Editing a nanobody against a four helix bundle protein

Our target was a four helix bundle protein from Candidatus Woesebacteria.

Target sequence: MSSSFGGIPRSLERGGCHKITKKFPKDELYGVISQLRRASSSVPANIVEGFYRHSTKELINFLFNARGSTGEVIYFLLLSKDLGYIDQERYIKMREKCELLAMSINALINSLNKK

Starting nanobody, numbered sequentially along the chain: QVQLVESGGGPVEAGGSLRLSCAASGRTSDLFIMAWFRQAPGKEREFLSVLAWEGGGTSIADSVKGRFTMSRDPAKITVYLQMNGLKPEDTAVYYCAAVSLSNLGSFLEGDDAYDWGQGTQVTVSS

The predicted pose of the binder on its target:
């Protein structure tokens, strides 16, 4: 299996929520670490489950849940930055991934709501 | 893996138009989205547009809203970027990208979950 991305410097390949939380203080294991990991897993889980449902109404409901979880990820990333667990540059890069995902979810909801 | 081939780039005079194409092949049965990005010399990659494969809905970045539109041909598994009113600052390599449902878990948790094309150069002269 090939690496699918050529031409982009390795410095633009960033770790995700599980990887960055490995550096957080251990007393956050059941706090910020747990919350960020749960929210980030919930986003794709809701999207995939929505596609396994058979009605457009159910798919849209799961997409709303995924969008809400995306907002939760953004919040816990901001909190992590404010507490000093990640720096501003890491926060911005991860927030941009979340915003793109939210735009993708919105594009899907809008296309499913067209009458 | 989804394989992506961009085409349609090239030189164009300011004020002109181009239509970029990106044909997808390989494992395309569970496409979630396709997207367009660009990267100008010395700049970071910039998001332009995303299309949700189910239903074809799109979102366009504010910086190009009104000038760029995204569309698809589902029979050819191809997306397009129609670029009007081109300016010298639109000069960049334009990249097509795709995310499948099977790769969606990587979107927030790993390296980039996108499958990327090799890019097509757009050069806008005045």
């Amino acid at each position: 299996m090939s690496s699918s991305f050529g031409g982009i410097p390795r410095s633009l390949e960033r770790g995700g929520c599980h990887k960055i939380t490995k550096k957080f203080p251990k007393d956050e294991l059941y706090g910020v670490i747990s919350q960020l990991r749960r929210a980030s897993s919930s986003v794709p889980a809701n999207i995939v489950e929505g596609f396994y449902r058979h009605s457009t109404k159910e798919l849209i409901n799961f997409l709303f849940n995924a969008r809400g979880s995306t907002g939760e990820v953004i919040y816990f990333l901001l909190l992590s930055k404010d507490l000093g667990y990640i720096d501003q540059e890491r926060y911005i890069k991860m927030r941009e991934k979340c915003e793109l995902l939210a735009m993708s979810i919105n594009a899907l909801i809008n296309s499913l709501n067209k009458k | 893996q989804v394989q992506l081939v961009e085409s349609g780039g090239g030189p164009v005079e300011a004020g002109g138009s181009l239509r970029l194409s990106c044909a997808a092949s390989g494992r395309t049965s569970d496409l979630f989205i396709m997207a367009w990005f660009r990267q100008a010399p010395g700049k970071e990659r910039e998001f332009l547009s995303v299309l949700a494969w189910e239903g074809g809905g799109t979102s366009i970045a504010d910086s190009v809203k009104g000038r760029f539109t995204m569309s698809r041909d589902p029979a050819k598994i191809t997306v397009y970027l129609q670029m009007n009113g081109l300016k010298p600052e639109d000069t960049a390599v334009y990249y097509c990208a795709a995310v499948s449902l099977s790769n969606l878990g990587s979107f927030l948790e790993g390296d980039d979950a996108y499958d990327w094309g090799q890019g097509t150069q757009v050069t806008v002269s005045s």

Every structure and binding outcome here came from computational prediction, and none was measured.

The first trial made three edits to the starting nanobody, our baseline: G55R, L108K and E109G. G55 in CDR2 grazed target S111. In CDR3, L108 lay against target S40, V43 and L101, while E109 hydrogen-bonded to target G16, C17, H18 and S40. The status of this trio was diminished predicted affinity versus the baseline. The pose shifted, R55 reached target R53, T56 and L59, K108 moved to target H18, S40 and S41, and G109 kept only backbone bonds. Taking leucine off a greasy patch may have outweighed the new contacts.

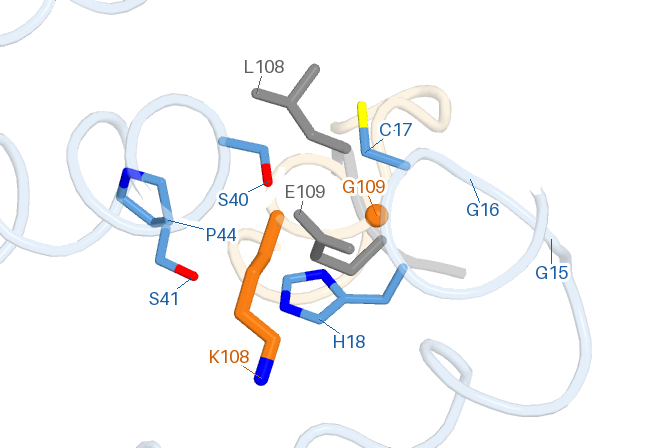
L108K and E109G near target C17, H18 and S40, with old side chains gray, new ones orange and target residues blue. Only one of the repeated predictions is pictured each time, with dashes for its possible hydrogen bonds; a bond that most other predictions lack is treated as absent in the text.

The second trial was D111G, at a CDR3 aspartate that only brushed target R14. Owing to this edit, the complex was predicted to weaken greatly. No reliable pose emerged. So faint a contact hardly explained that, but perhaps glycine left the loop too flexible.

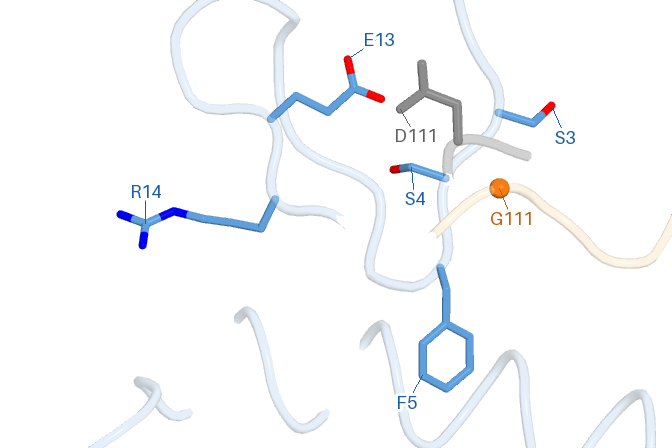
D111G, with target F5, E13 and R14.

The third trial combined I33F, L101V and E109R. I33 in CDR1 rested on target S104, binder L101 in CDR3 met target F51, and E109 held its hydrogen bonds around target C17. From what the model said, these edits likely enhanced binding, and they entered the baseline. In a shifted pose, F33 covered target L100 and S104, V101 met target I47, and R109 made only glancing contacts. Binder F32 gained target I105 and L108, and binder L104 gained target L101. Broader hydrophobic packing plausibly repaid the lost hydrogen bonds, although no single edit could claim the credit.

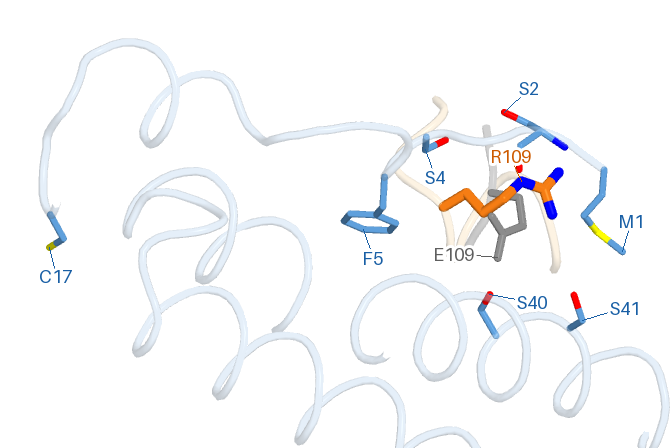
E109R, with target S4, F5, C17 and S40.

Next came L104I, G105L and L108G, all in CDR3. L104 sat against target P44 and L101, G105 skimmed target P44, and binder L108 covered target S40, V43 and L101. Predicted affinity stood far below the baseline. The nanobody adopted a different pose, with I104 on target P44 and I47, L105 on target V48, and G108 scarcely in contact. Glycine had no side chain to replace leucine's packing, which was one likely cost.

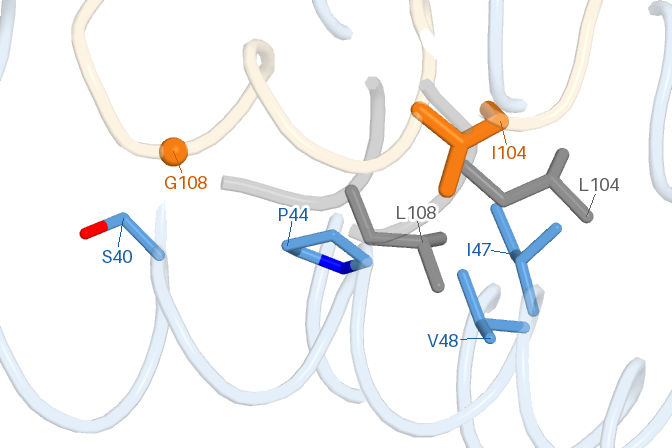
L108G and L104I near target S40, P44 and I47, with the old binder laid onto the new pose.

The fifth trial, Y114F, removed the hydroxyl from a CDR3 tyrosine lying on target L100. With this edit, the modelled complex weakened sharply. F114 still touched target L100, though binder L104 lost target L101. The hydroxyl may have helped position the loop, but the contacts did not show how.

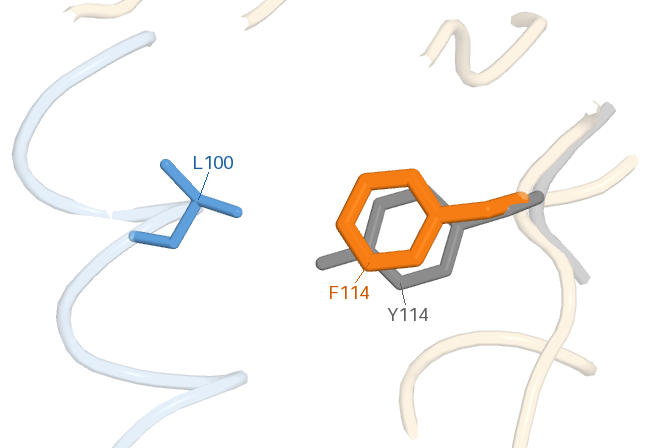
Y114F beside target L100.

The sixth trial was A113G, at a CDR3 position with no lasting target contact. According to the model, it likely enhanced binding, so it was carried forward. G113 made no lasting contact either, but its neighbour D112 gained a backbone hydrogen bond to target K97. Glycine allows backbone angles that alanine disfavors, and that may have let the loop settle against the helix.

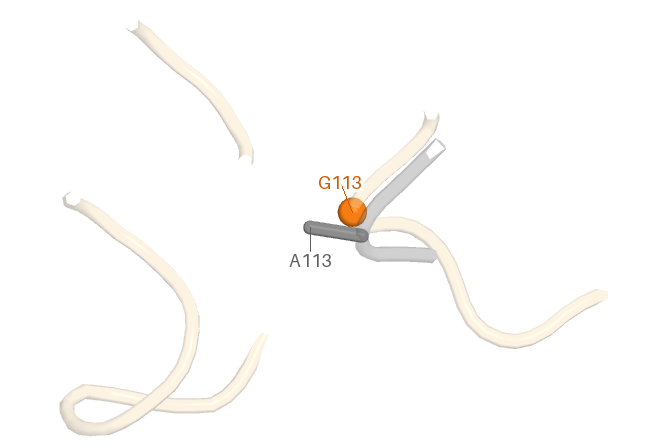
A113G, with no target residue close enough to be drawn.

The seventh trial brought F32L, L104M and G105D. F32 in CDR1 spanned target I47, F51, L101, I105 and L108, while L104 touched target P44 and L101, and G105 lay just by that proline. The result was a steep fall in predicted affinity from the baseline. The nanobody could not be placed with confidence. Leucine may have been too small to bridge the helices as the ring had, and aspartate may have brought charge too near a nonpolar surface.

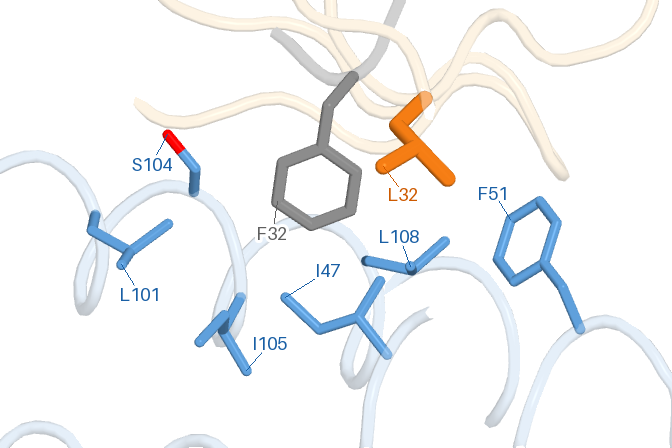
F32L among target I47, F51, L101, I105 and L108.

Then came G55L, L104V and G105P. G55 lightly touched target L108 and S111, and binder L104 and G105 still sat by target P44, the leucine also reaching target L101. Owing to these edits, the complex was expected to be much weaker. L55 lay along target L108, S111, L112 and K115, and both V104 and P105 met target P44. But V104 fell short of target L101, and binder F32 lost target L108. Contacts added at the rim apparently could not repay losses at the centre, and proline may also have strained the loop.

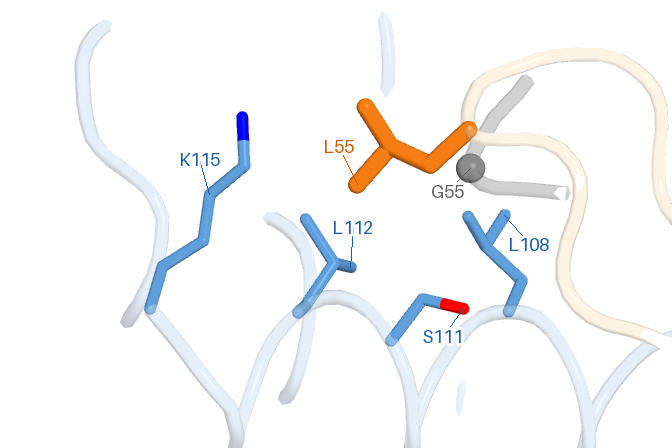
G55L, with target L108, S111, L112 and K115.

The ninth trial was R109Y, where the arginine merely grazed target M94. From what the model said, this likely had little effect on binding, and the baseline kept its arginine. Y109 leaned on target R37 and S40 and hydrogen-bonded to target S41 and the R37 backbone, while binder F33 lost a contact with target L101. The gains and the loss may simply have cancelled.

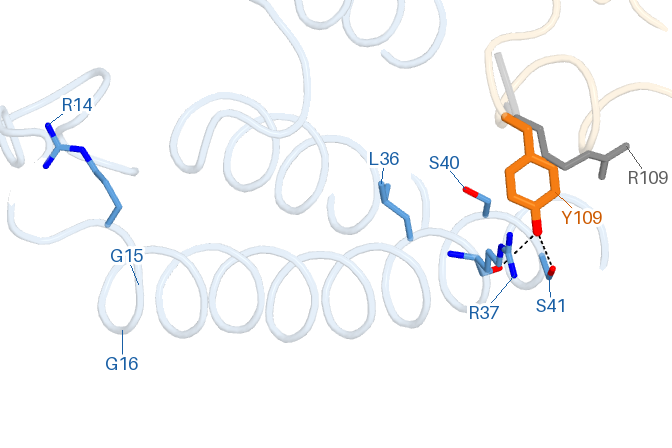
R109Y, with target R37, S40 and S41.

The tenth trial joined F32M, L104M and D111G. F32 occupied its hydrophobic patch around target I47 and I105, L104 touched target P44 and L101, and D111 by now had a backbone hydrogen bond to target K97. Computed affinity dropped far below the baseline. There was no dependable pose to inspect. D111G had already been damaging alone in an earlier design, so we could not specifically blame the methionines.

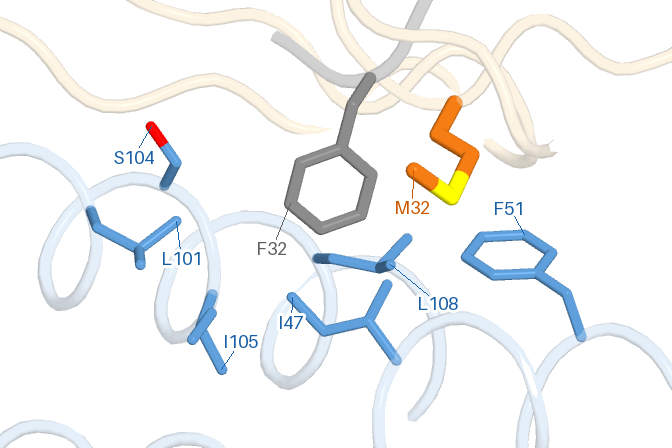
F32M among target I47, F51, I105 and L108.

The eleventh trial made F32N, F33L and F107N. F32 bridged its patch as before, F33 covered target L100, L101 and S104, and F107 in CDR3 met target K97 through packing and a backbone hydrogen bond. With these edits, the predicted complex weakened greatly. The pose moved, neither asparagine held a stable contact, and L33 only skimmed target S104. Binder E54 and L104 lost contacts too. Smaller or more polar side chains probably could not cover the surface that the rings had buried.

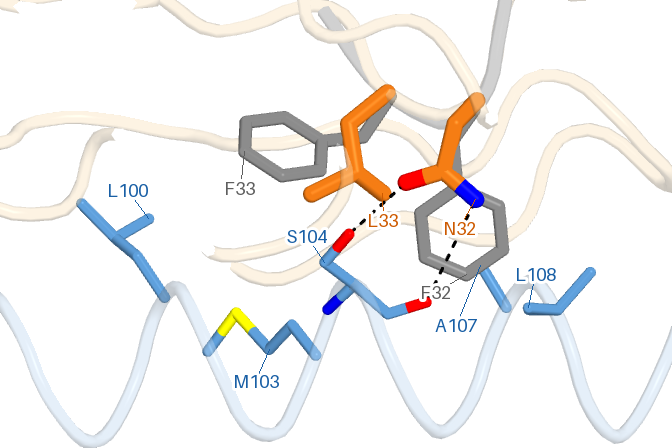
F32N and F33L near target L100, S104 and L108, with the old binder laid onto the new pose.

The twelfth trial was F33W, A35G and G57F. F33 lay on target L100, L101 and S104, A35 in CDR1 had no regular target partner, and G57 in CDR2 brushed target A107 and S111. The model suggested that binding was likely much diminished. It gave no trustworthy pose, so any reason was a guess: the larger rings may have crowded the helix, or glycine may have loosened the nanobody's own structure.

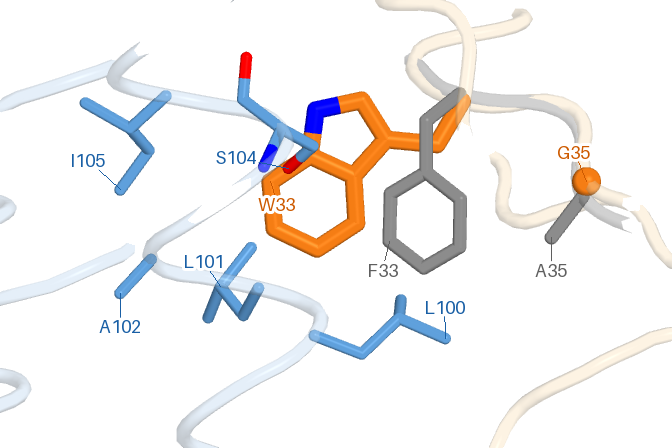
F33W and A35G near target L100, L101 and S104, with the variant laid onto the earlier design's pose.

The thirteenth trial combined L31I, S106Y and R109M. Neither L31 in CDR1 nor S106 in CDR3 consistently touched the target, and R109 grazed target M94. Predicted affinity improved over the baseline, and all three edits were kept. M109 nestled against target L36, S40 and M94, Y106 brushed target K97, and I31 stayed out of contact. Binder L108 gained target C98, binder D111 formed a salt bridge with target R90, and its backbone bond to target K97 passed to binder G110. A flexible, nonpolar methionine plausibly suited this patch better than arginine, though that edit was never tried alone.

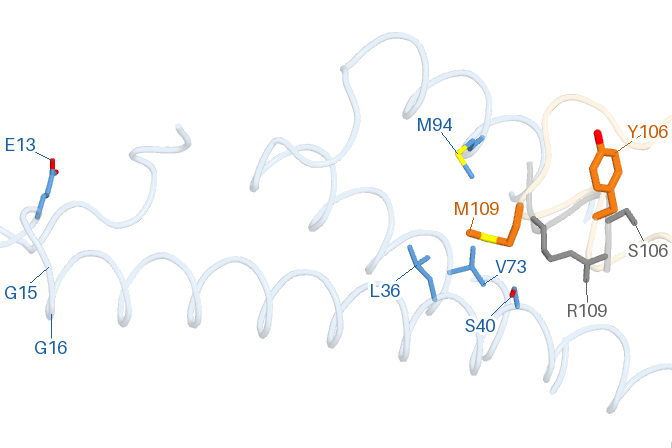
R109M and S106Y, with target L36, S40 and M94.

The fourteenth trial replaced three glycines through G55P, G57L and G105S. Their contacts were light: G55 with target L108 and S111, G57 with target A107 and S111, and G105 with target P44. Owing to these edits, the modelled complex became far weaker. P55 and L57 both pressed on target A107, and S105 made only faint contacts. Despite a new salt bridge from binder E44 to target K93, binder F32, F47 and V50 lost target F51, M103 and S104, respectively. The added bulk may have pried the central residues away.

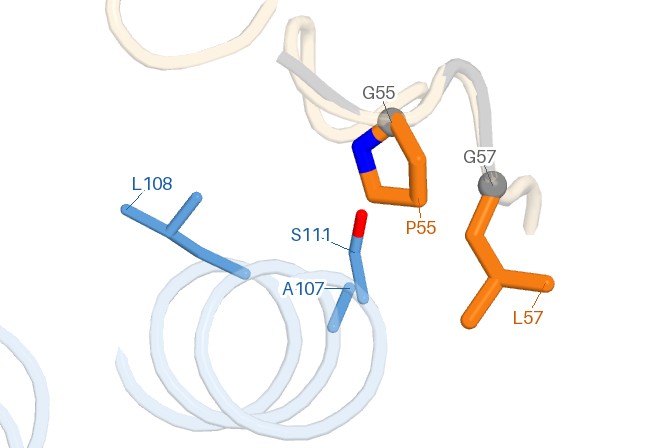
G55P and G57L near target A107, L108 and S111, with the old binder laid onto the new pose.

Next were G55S, V101A and L108V. G55 skimmed target L108 and S111, V101 touched target I47, and binder L108 reached target S40, V43, C98 and L101. By the model's account, these edits likely diminished binding a great deal. The pose shifted and S55 hydrogen-bonded to target S111, but neither A101 nor V108 kept a steady hold. The shorter side chains presumably could not reach their hydrophobic partners.

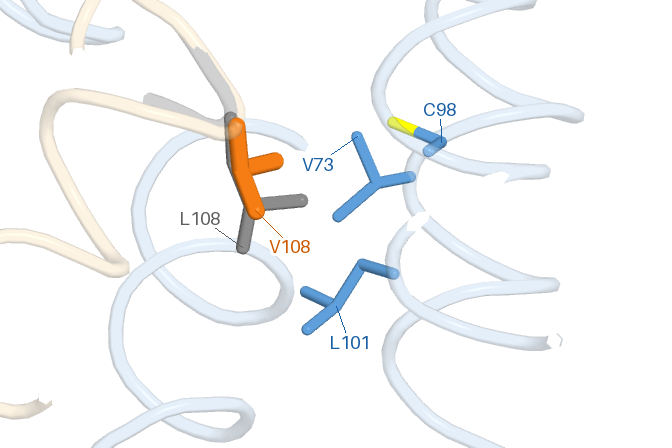
L108V near target V73, C98 and L101, with the old binder laid onto the new pose.

The sixteenth trial made V101L, L104I and Y114L. V101 rested on target I47, L104 on target P44 and L101, and Y114 on target K97 and L100. The status of this set was lower predicted affinity than the baseline. Binder L101 added target F51 and I104 kept the same partners, but L114 fell out of contact, and binder D112 lost its bond to target K97. Removing the tyrosine seemed the likeliest cause, in keeping with Y114F.

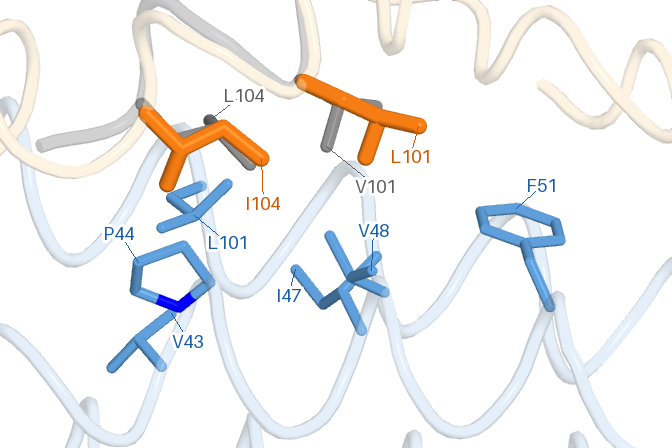
L104I and V101L, with target P44, I47, F51 and L101.

The best design was therefore the one from the thirteenth trial. It carried L31I, I33F, L101V, S106Y, E109M and A113G, had a confidently modelled interface, and was predicted to bind far better than the start.

Its sequence: QVQLVESGGGPVEAGGSLRLSCAASGRTSDIFFMAWFRQAPGKEREFLSVLAWEGGGTSIADSVKGRFTMSRDPAKITVYLQMNGLKPEDTAVYYCAAVSVSNLGYFLMGDDGYDWGQGTQVTVSS

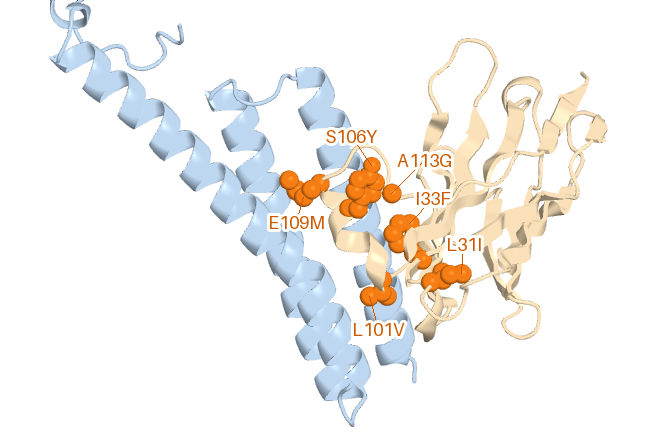
The whole final complex, with the target pale blue, the binder pale orange and side chains that differ from the start as orange spheres.

So what did this target want? The predictions favored broad hydrophobic cover of its helices. On the binder, that meant phenylalanines at 32 and 33 over the target surface around I47, F51, L100 and L101, supported by binder F47, V50 and A52. In CDR3, they favored valine at 101, full-length leucines at 104 and 108, methionine at 109 and tyrosine at 114, although most of these were tested only in combination. They also favored aspartate at 111 and glycine at 113, in a loop that paired with target R90 and offered its backbone to target K97.

The predictions argued against shrinking the central hydrophobic side chains or making them polar, and against replacing binder D111 or Y114. Every combination that enlarged binder G55, G57 or G105 also fared worse, even when it added contacts at the rim.